# Shaping a nanobody against a helix-turn-helix protein

The target is a sigma factor-like helix-turn-helix DNA-binding protein from the Bacillus subtilis group, possibly one domain of a larger protein. The site is mostly helical, taking in I24, Y28 and the stretch from L52 to S68, along with residues near both ends of the chain.

Target sequence: MEVLIDIHKAIELAGLTDRQRQAIELVYFGELTQAEAGKRMSITQQGVVAHLNAAADSLAEIYYYWASHGEGYAIRGTN

Starting nanobody: QVQLQESGGGLVQPGGSLRLSCAASGSISILNLMGWYRQVPGKERELVATITNSDSTRFADSARGRFTISRGNAKNTVYLQMNNLKPEDTAVYYCWSADLLRPGGGTWGQGTQVTVSS

Structure prediction before any mutation:
């Protein structure tokens, strides 16, 4: 396995729900506002924020695992 | 773009406590992760603790039970409370922040020295 961090691999391992992945795709890759993403997802802006927070907690678990075990190189703090 | 400034390091006796602070400036997204690393001379930096935007926390085994991590009321400051300090906790402590979608790229503070000695 390659030691470098791949965002697609992190998303897969974190076990994100379809809604969480959709929120990430619309807001961060599609550059929609949270309100615009909410319209696309048929939920409120607050619902989008909730999905993003849950996704962040799940991704942080993967990041922590990689940092603690020297896997994934998430801890290489480059300036 | 986030900039980080640590404070609170110093000299303390074994069994003592210190509280480190990290002030972040700039925009912080929901997908931002903040935390603390430490580095002993001659060794690589090691993760100590992390905190998410929703205050979910994680700790390295060496810190679990003795350290806590929290956010200030303004949300742009992160604290590391270190209790029951031991000589092996002596290190430079770095505040760290990264985008969870790009975990290999993070921002480091300048570091603050913590020395636990008689």
């Amino acid at each position: 396995m390659e030691v470098l961090i791949d965002i697609h691999k992190a998303i897969e391992l974190a076990g994100l729900t379809d809604r969480q992945r959709q929120a990430i795709e619309l807001v961060y890759f599609g550059e929609l506002t949270q309100a615009e993403a909410g319209k696309r997802m048929s939920i409120t802006q607050q619902g989008v924020v909730a999905h993003l927070n849950a996704a962040a907690d799940s991704l942080a678990e993967i990041y922590y695992y990689w940092a603690s075990h020297g896997e994934g190189y998430a801890i290489r703090g480059t300036n | 773009q986030v900039q980080l400034q640590e404070s609170g390091g110093g000299l303390v006796q074994p069994g003592g406590s210190l509280r480190l602070s990290c002030a972040a400036s700039g925009s912080i997204s929901i997908l931002n992760l903040m935390g603390w690393y430490r580095q002993v001379p001659g060794k690589e930096r090691e993760l100590v603790a992390t905190i998410t935007n929703s205050d979910s926390t994680r700790f390295a085994d060496s810190a679990r039970g003795r350290f806590t991590i929290s956010r200030g009321n303004a949300k742009n400051t992160v604290y590391l409370q270190m209790n029951n300090l031991k000589p092996e906790d002596t290190a430079v402590y770095y505040c760290w922040s990264a985008d969870l979608l790009r975990p290999g790229g993070g921002t480091w503070g300048q570091g603050t020295q913590v020395t636990v000695s008689s």

Every structure and binding outcome here is computed, not measured. Residues are numbered sequentially along each chain, not by an antibody scheme. Each candidate is built from the working design, the best so far, and compared with it. All replacements are in the binder.

## CDR1 and the neighboring loops

What does L to F at position 31 do? In CDR1, the leucine rests against the target's Y28 and A56. Predicted affinity is higher, and this candidate becomes the working design. The phenylalanine keeps those neighbors and also reaches the target's I24, L52, A55 and L59. Its broad ring probably fills this hydrophobic patch more completely.

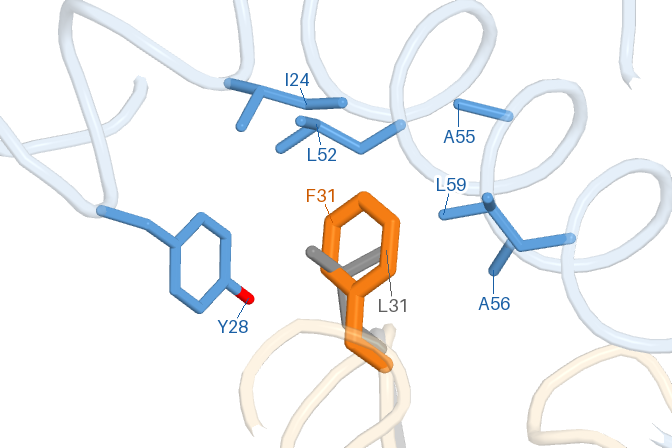
L to F at position 31 beside target I24, Y28, L52, A55, A56 and L59, with the old side chain gray, the new one orange and target residues blue. Each close-up shows one of several predicted models, with close polar atoms joined by dashes; the discussion ignores those that don't recur across predictions.

How does N to F at position 53 fare alongside G to S at position 104? The CDR2 asparagine grazes the target's N53, and the CDR3 glycine grazes its A74. The predicted effect is positive, and both replacements are kept. Binder F53 still only brushes target N53, S104 brushes target V3, and binder P103 leaves target Y73. These contacts do not explain the gain, and neither replacement can be credited alone.

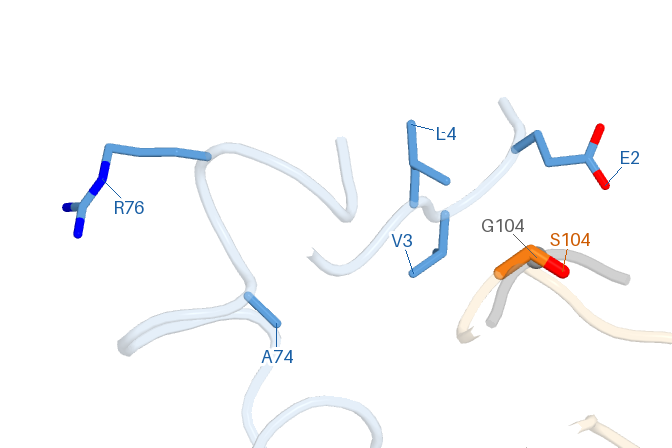
G to S at position 104, with target E2, V3, L4, A74 and R76.

What follows from F to Y at position 31 with G to D at position 105? The phenylalanine lies among the target's I24, L52, A55, A56 and L59, while the CDR3 glycine skims its V3. Predicted affinity is much lower, so the working design stays. The pose shifts, leaving Y31 against target Y28 and L52 and D105 without a steady partner. Binder L33, S54 and L101 also lose contacts. A hydroxyl may be costly to bury in this nonpolar patch, though the aspartate could share the blame.

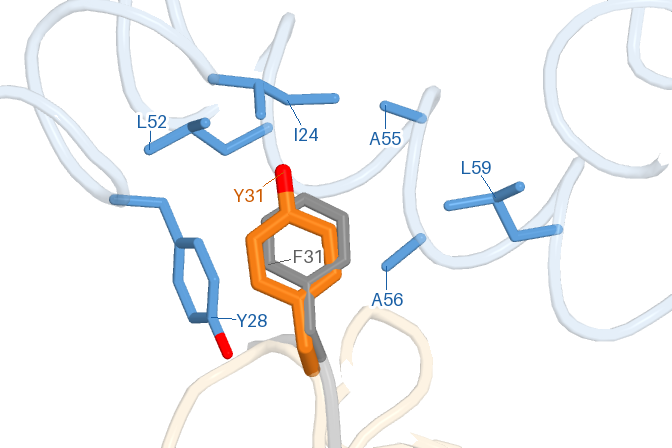
F to Y at position 31, with target I24, Y28, L52, A55, A56 and L59.

Does D to G at position 55 matter? This CDR2 aspartate has no steady contact with the target. Predicted affinity is essentially unchanged, and the replacement is not adopted. The glycine makes no steady contact either, suggesting that this side chain contributes little.

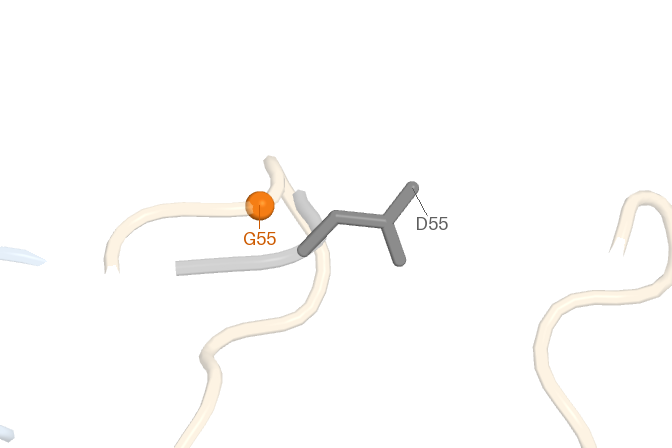
D to G at position 55, with no target residue near enough to be drawn.

How about I to Q at position 30? The CDR1 isoleucine leans on the target's L52 and N53. The predicted effect is negative, and isoleucine stays. Glutamine retains target L52 but loses N53. A flexible, polar side chain probably covers this helix surface less well than a branched, nonpolar one.

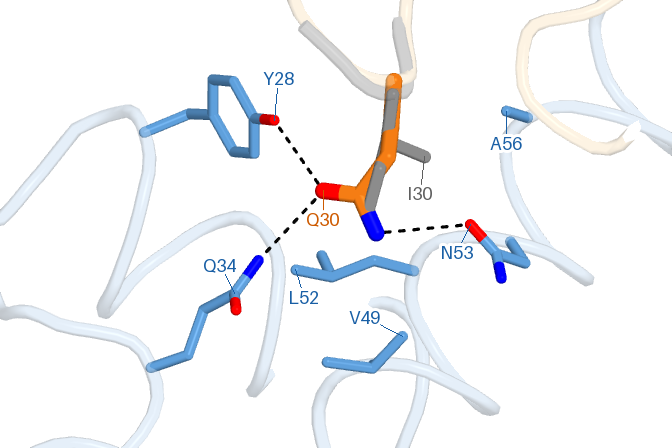
I to Q at position 30, with target residues including V49, L52 and N53.

## CDR3 and CDR2 along the target helix

What comes of L to I at position 100? This CDR3 leucine nestles against the target's A56, L59, A60 and Y63. The predicted effect is neutral, and the working design keeps leucine. Isoleucine meets the same residues and adds a backbone hydrogen bond to target Y63. The pose shifts, with binder I30, F31 and W108 gaining contacts while F31 and L101 leave target I24. The gains and losses may simply cancel.

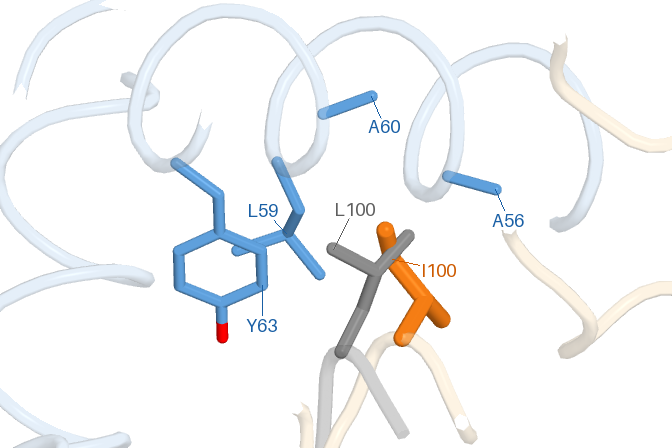
L to I at position 100, with target A56, L59, A60 and Y63.

Consider S to F at position 54, L to Y at position 100 and L to I at position 101: what happens? The CDR2 serine touches target N53 and hydrogen-bonds to D57. Binder L100 covers target A56, L59, A60 and Y63, and L101 meets target I7, I24 and Y28. Predicted affinity falls sharply, and the candidate is set aside. No reliable pose emerges, so its contacts cannot be read. Phenylalanine cannot supply the serine's hydrogen bond, and either new ring might crowd the helix, but the cause is not isolated.

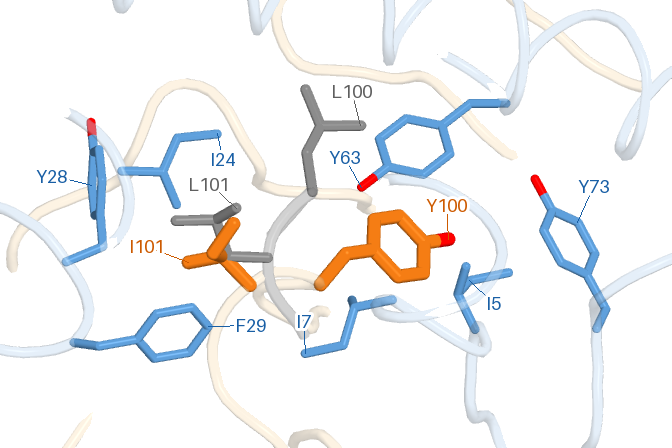
L to Y at position 100 and L to I at position 101, with target residues including I7, I24, Y28 and Y63.

What about F to T at position 31, T to R at position 50 and S to A at position 104? Binder F31 occupies the hydrophobic patch, T50 in CDR2 lightly touches target Y64, and S104 skims target V3. The predicted effect is strongly negative, and none is kept. Again the binder cannot be placed with confidence. Threonine would probably leave much of the patch uncovered, and a long, charged arginine may fit poorly near target Y64.

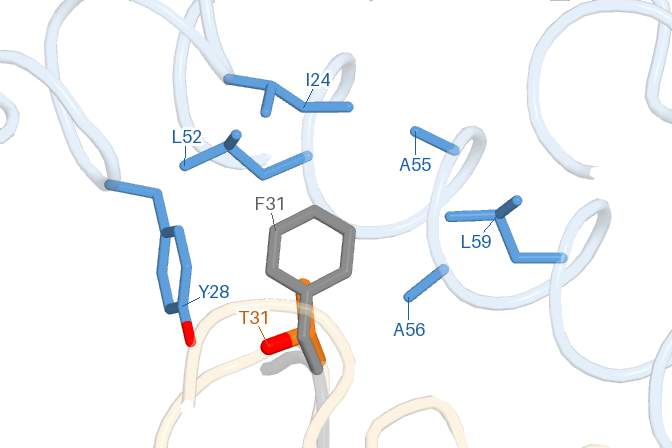
F to T at position 31, laid onto the earlier design's pose, with target I24, Y28, L52, A55, A56 and L59.

Where do T to S at position 52 and F to L at position 53 lead? In CDR2, the threonine both presses against and hydrogen-bonds to target D57, while the phenylalanine brushes target N53. Predicted affinity is far lower, leaving the working design in place. Binder S52 keeps the hydrogen bond but not the packing, and L53 has no steady contact. Binder T50 and L101 pick up target Y64 and L59, but I30 loses target N53 and L101 loses target I24. The threonine's methyl group, the ring or both may help seat the loop.

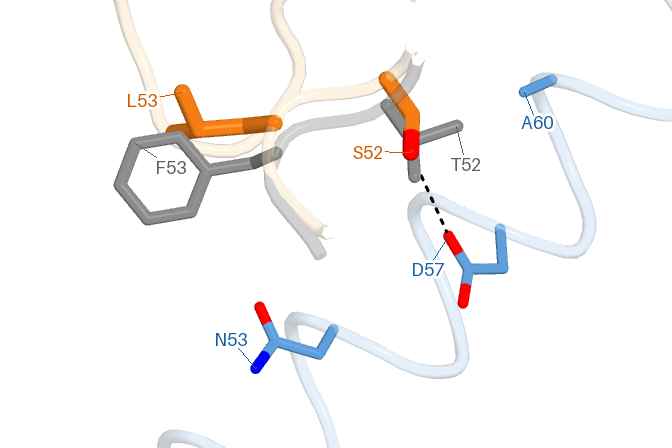
T to S at position 52 and F to L at position 53, with target N53, D57 and A60.

What results from S to K at position 54, L to I at position 101 and S to L at position 104? Binder S54 touches target N53 and hydrogen-bonds to D57, L101 meets target I7, I24 and Y28, and S104 grazes target V3. There is a large negative predicted effect, so all are dropped. K54 keeps target N53 but makes no bond to D57, despite the opposite charge. I101 loses target I24, and L104 just reaches target E2. Binder Y37 gains target I75, but hydrogen bonds from binder T52 to target D57 and from binder D99 to target Y28 vanish. Losing the hydroxyl bonds to D57 is one plausible cause.

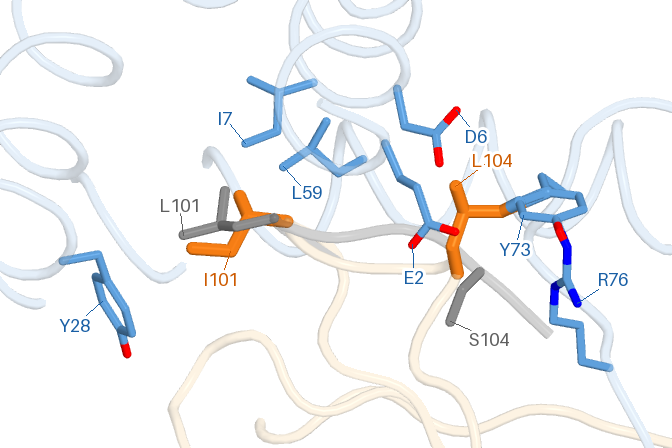
L to I at position 101 and S to L at position 104, with target residues including E2, I7, Y28 and L59.

## Contacts around the helix and its flanks

How do I to V at position 30 and R to K at position 58 compare? The isoleucine contacts target L52 and N53. The CDR2 arginine lies against target E61 and Y64, forming a salt bridge with E61. Predicted affinity is lower, and the original residues remain. V30 and K58 keep the same partners, salt bridge included, so the contacts offer no explanation. Valine may bury less surface, or lysine may lie against the tyrosine less well than arginine's flat end does.

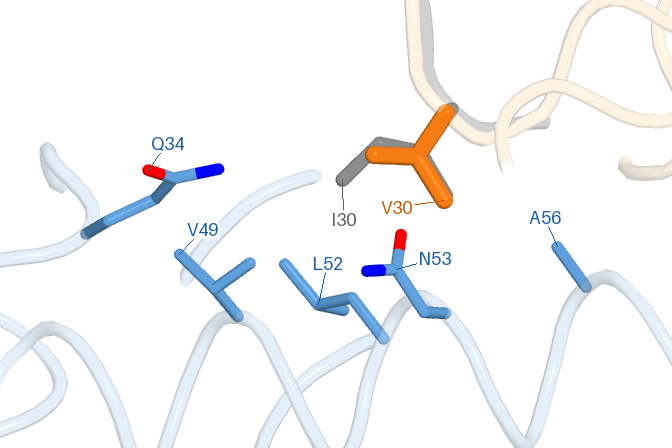
I to V at position 30, with target residues including V49, L52 and N53.

What do F to L at position 31, P to G at position 103 and G to R at position 105 do together? Binder F31 spans the hydrophobic patch, P103 in CDR3 rests on target I7 and Y63, and G105 skims target V3. The predicted effect is heavily negative, and the working design stands. L31 retreats to target Y28 and A56, G103 merely grazes target Y63, and R105 brushes target E2 and A74. Binder D99 loses its hydrogen bond to target Y28. Undoing the earlier gain at position 31 probably contributes, and exchanging proline for glycine may loosen CDR3.

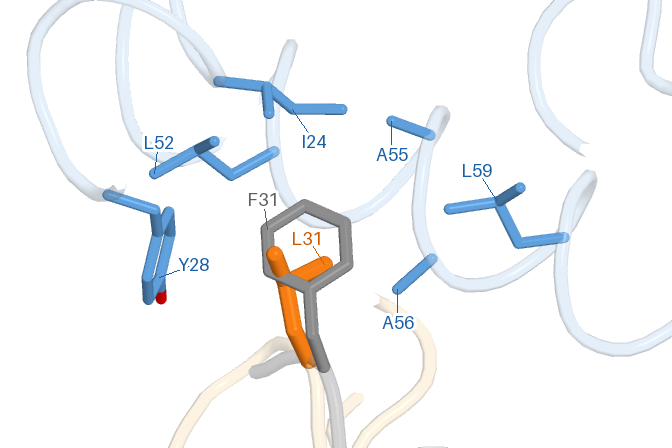
F to L at position 31, with target I24, Y28, L52, A55, A56 and L59.

What is the effect of D to G at position 55, A to V at position 98 and G to Q at position 106? None of the old residues, the first in CDR2 and the others in CDR3, touches the target steadily. Predicted affinity is higher, and all three enter the working design. V98 now packs against target Y63, Q106 lightly touches target Y73, A74 and I75, and G55 remains out of contact. Since G55 alone is neutral, the CDR3 pair is the likelier source, perhaps by covering more surface, though their shares cannot be separated.

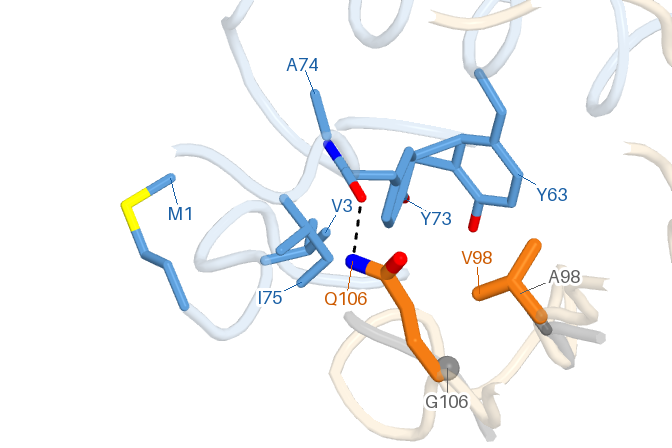
G to Q at position 106 and A to V at position 98, with target residues including Y63, Y73, A74 and I75.

## The CDR3 rim and the CDR2 edge

What does S to E at position 104 bring? The serine now brushes the target's E2 and V3. Predicted affinity stays about level, and serine is retained. The glutamate has no steady partner, so those light contacts appear to matter little.

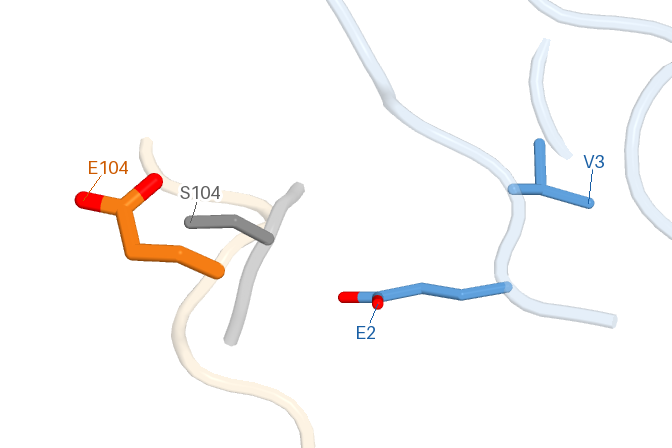
S to E at position 104, with target E2 and V3.

And G to E at position 105? In the working design, this glycine no longer touches the target steadily. The predicted effect is negligible, and glycine stays. Glutamate also makes no steady contact, probably leaving its charge in solvent.

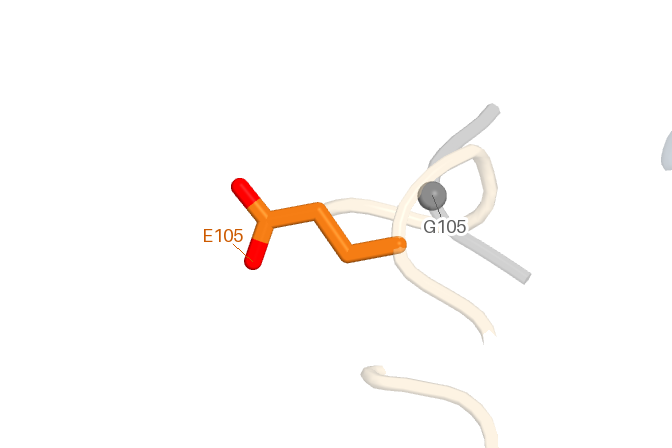
G to E at position 105, with no target residue close enough to be drawn.

How does T to S at position 50 fare with F to L at position 53? The threonine grazes target Y64, and the phenylalanine grazes target N53. Predicted affinity is lower, so neither is adopted. S50 packs against and hydrogen-bonds to target Y64, while L53 lacks a steady contact. Binder L33, S56 and D99 gain contacts, but L33 leaves target A60, T52 stops packing against target D57, and F59 loses its backbone bond to target Y64. The new contacts apparently fail to offset the losses. Both candidates carrying L53 fare worse, although it is never tested alone.

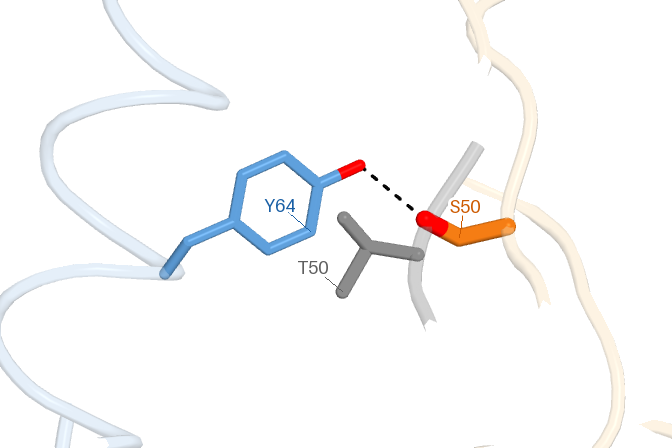
T to S at position 50, with target Y64.

## What this target wants from a binder

The best design overall carries F31, F53, G55, V98, S104 and Q106. Its predicted affinity is much higher than that of the starting nanobody, and its modelled interface is moderately confident.

Final nanobody: QVQLQESGGGLVQPGGSLRLSCAASGSISIFNLMGWYRQVPGKERELVATITFSGSTRFADSARGRFTISRGNAKNTVYLQMNNLKPEDTAVYYCWSVDLLRPSGQTWGQGTQVTVSS

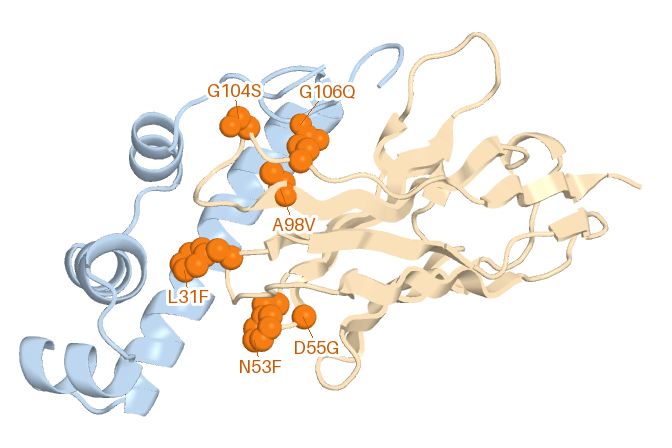
The whole final complex, with the target pale blue, the binder pale orange and side chains that differ from the start as orange spheres.

The predictions favor a hydrophobic center. The clearest preference is phenylalanine at binder position 31, against target I24, L52, A55, A56 and L59, with isoleucine beside it at position 30. In CDR3, leucine or isoleucine at position 100 covers target A56, L59, A60 and Y63, and L101 meets target I24 and Y28. Binder L33, V98 and P103 add nonpolar packing around target Y63.

Beside this center, the predictions favor keeping CDR2's polar contacts: the small hydroxyl side chains of T52 and S54 for target D57, R58 for target E61, and the F59 backbone for target Y64. Binder F53 also seems worth keeping, although it makes little contact. These preferences are less certain because they rest on combined replacements or on modelled contacts alone.

The predictions argue against smaller or more polar residues at binder positions 30 and 31 and, more tentatively, against bulky residues at 54 or glycine at 103. Positions 55, 104 and 105 tolerate the single replacements tried, but none of those raises predicted affinity.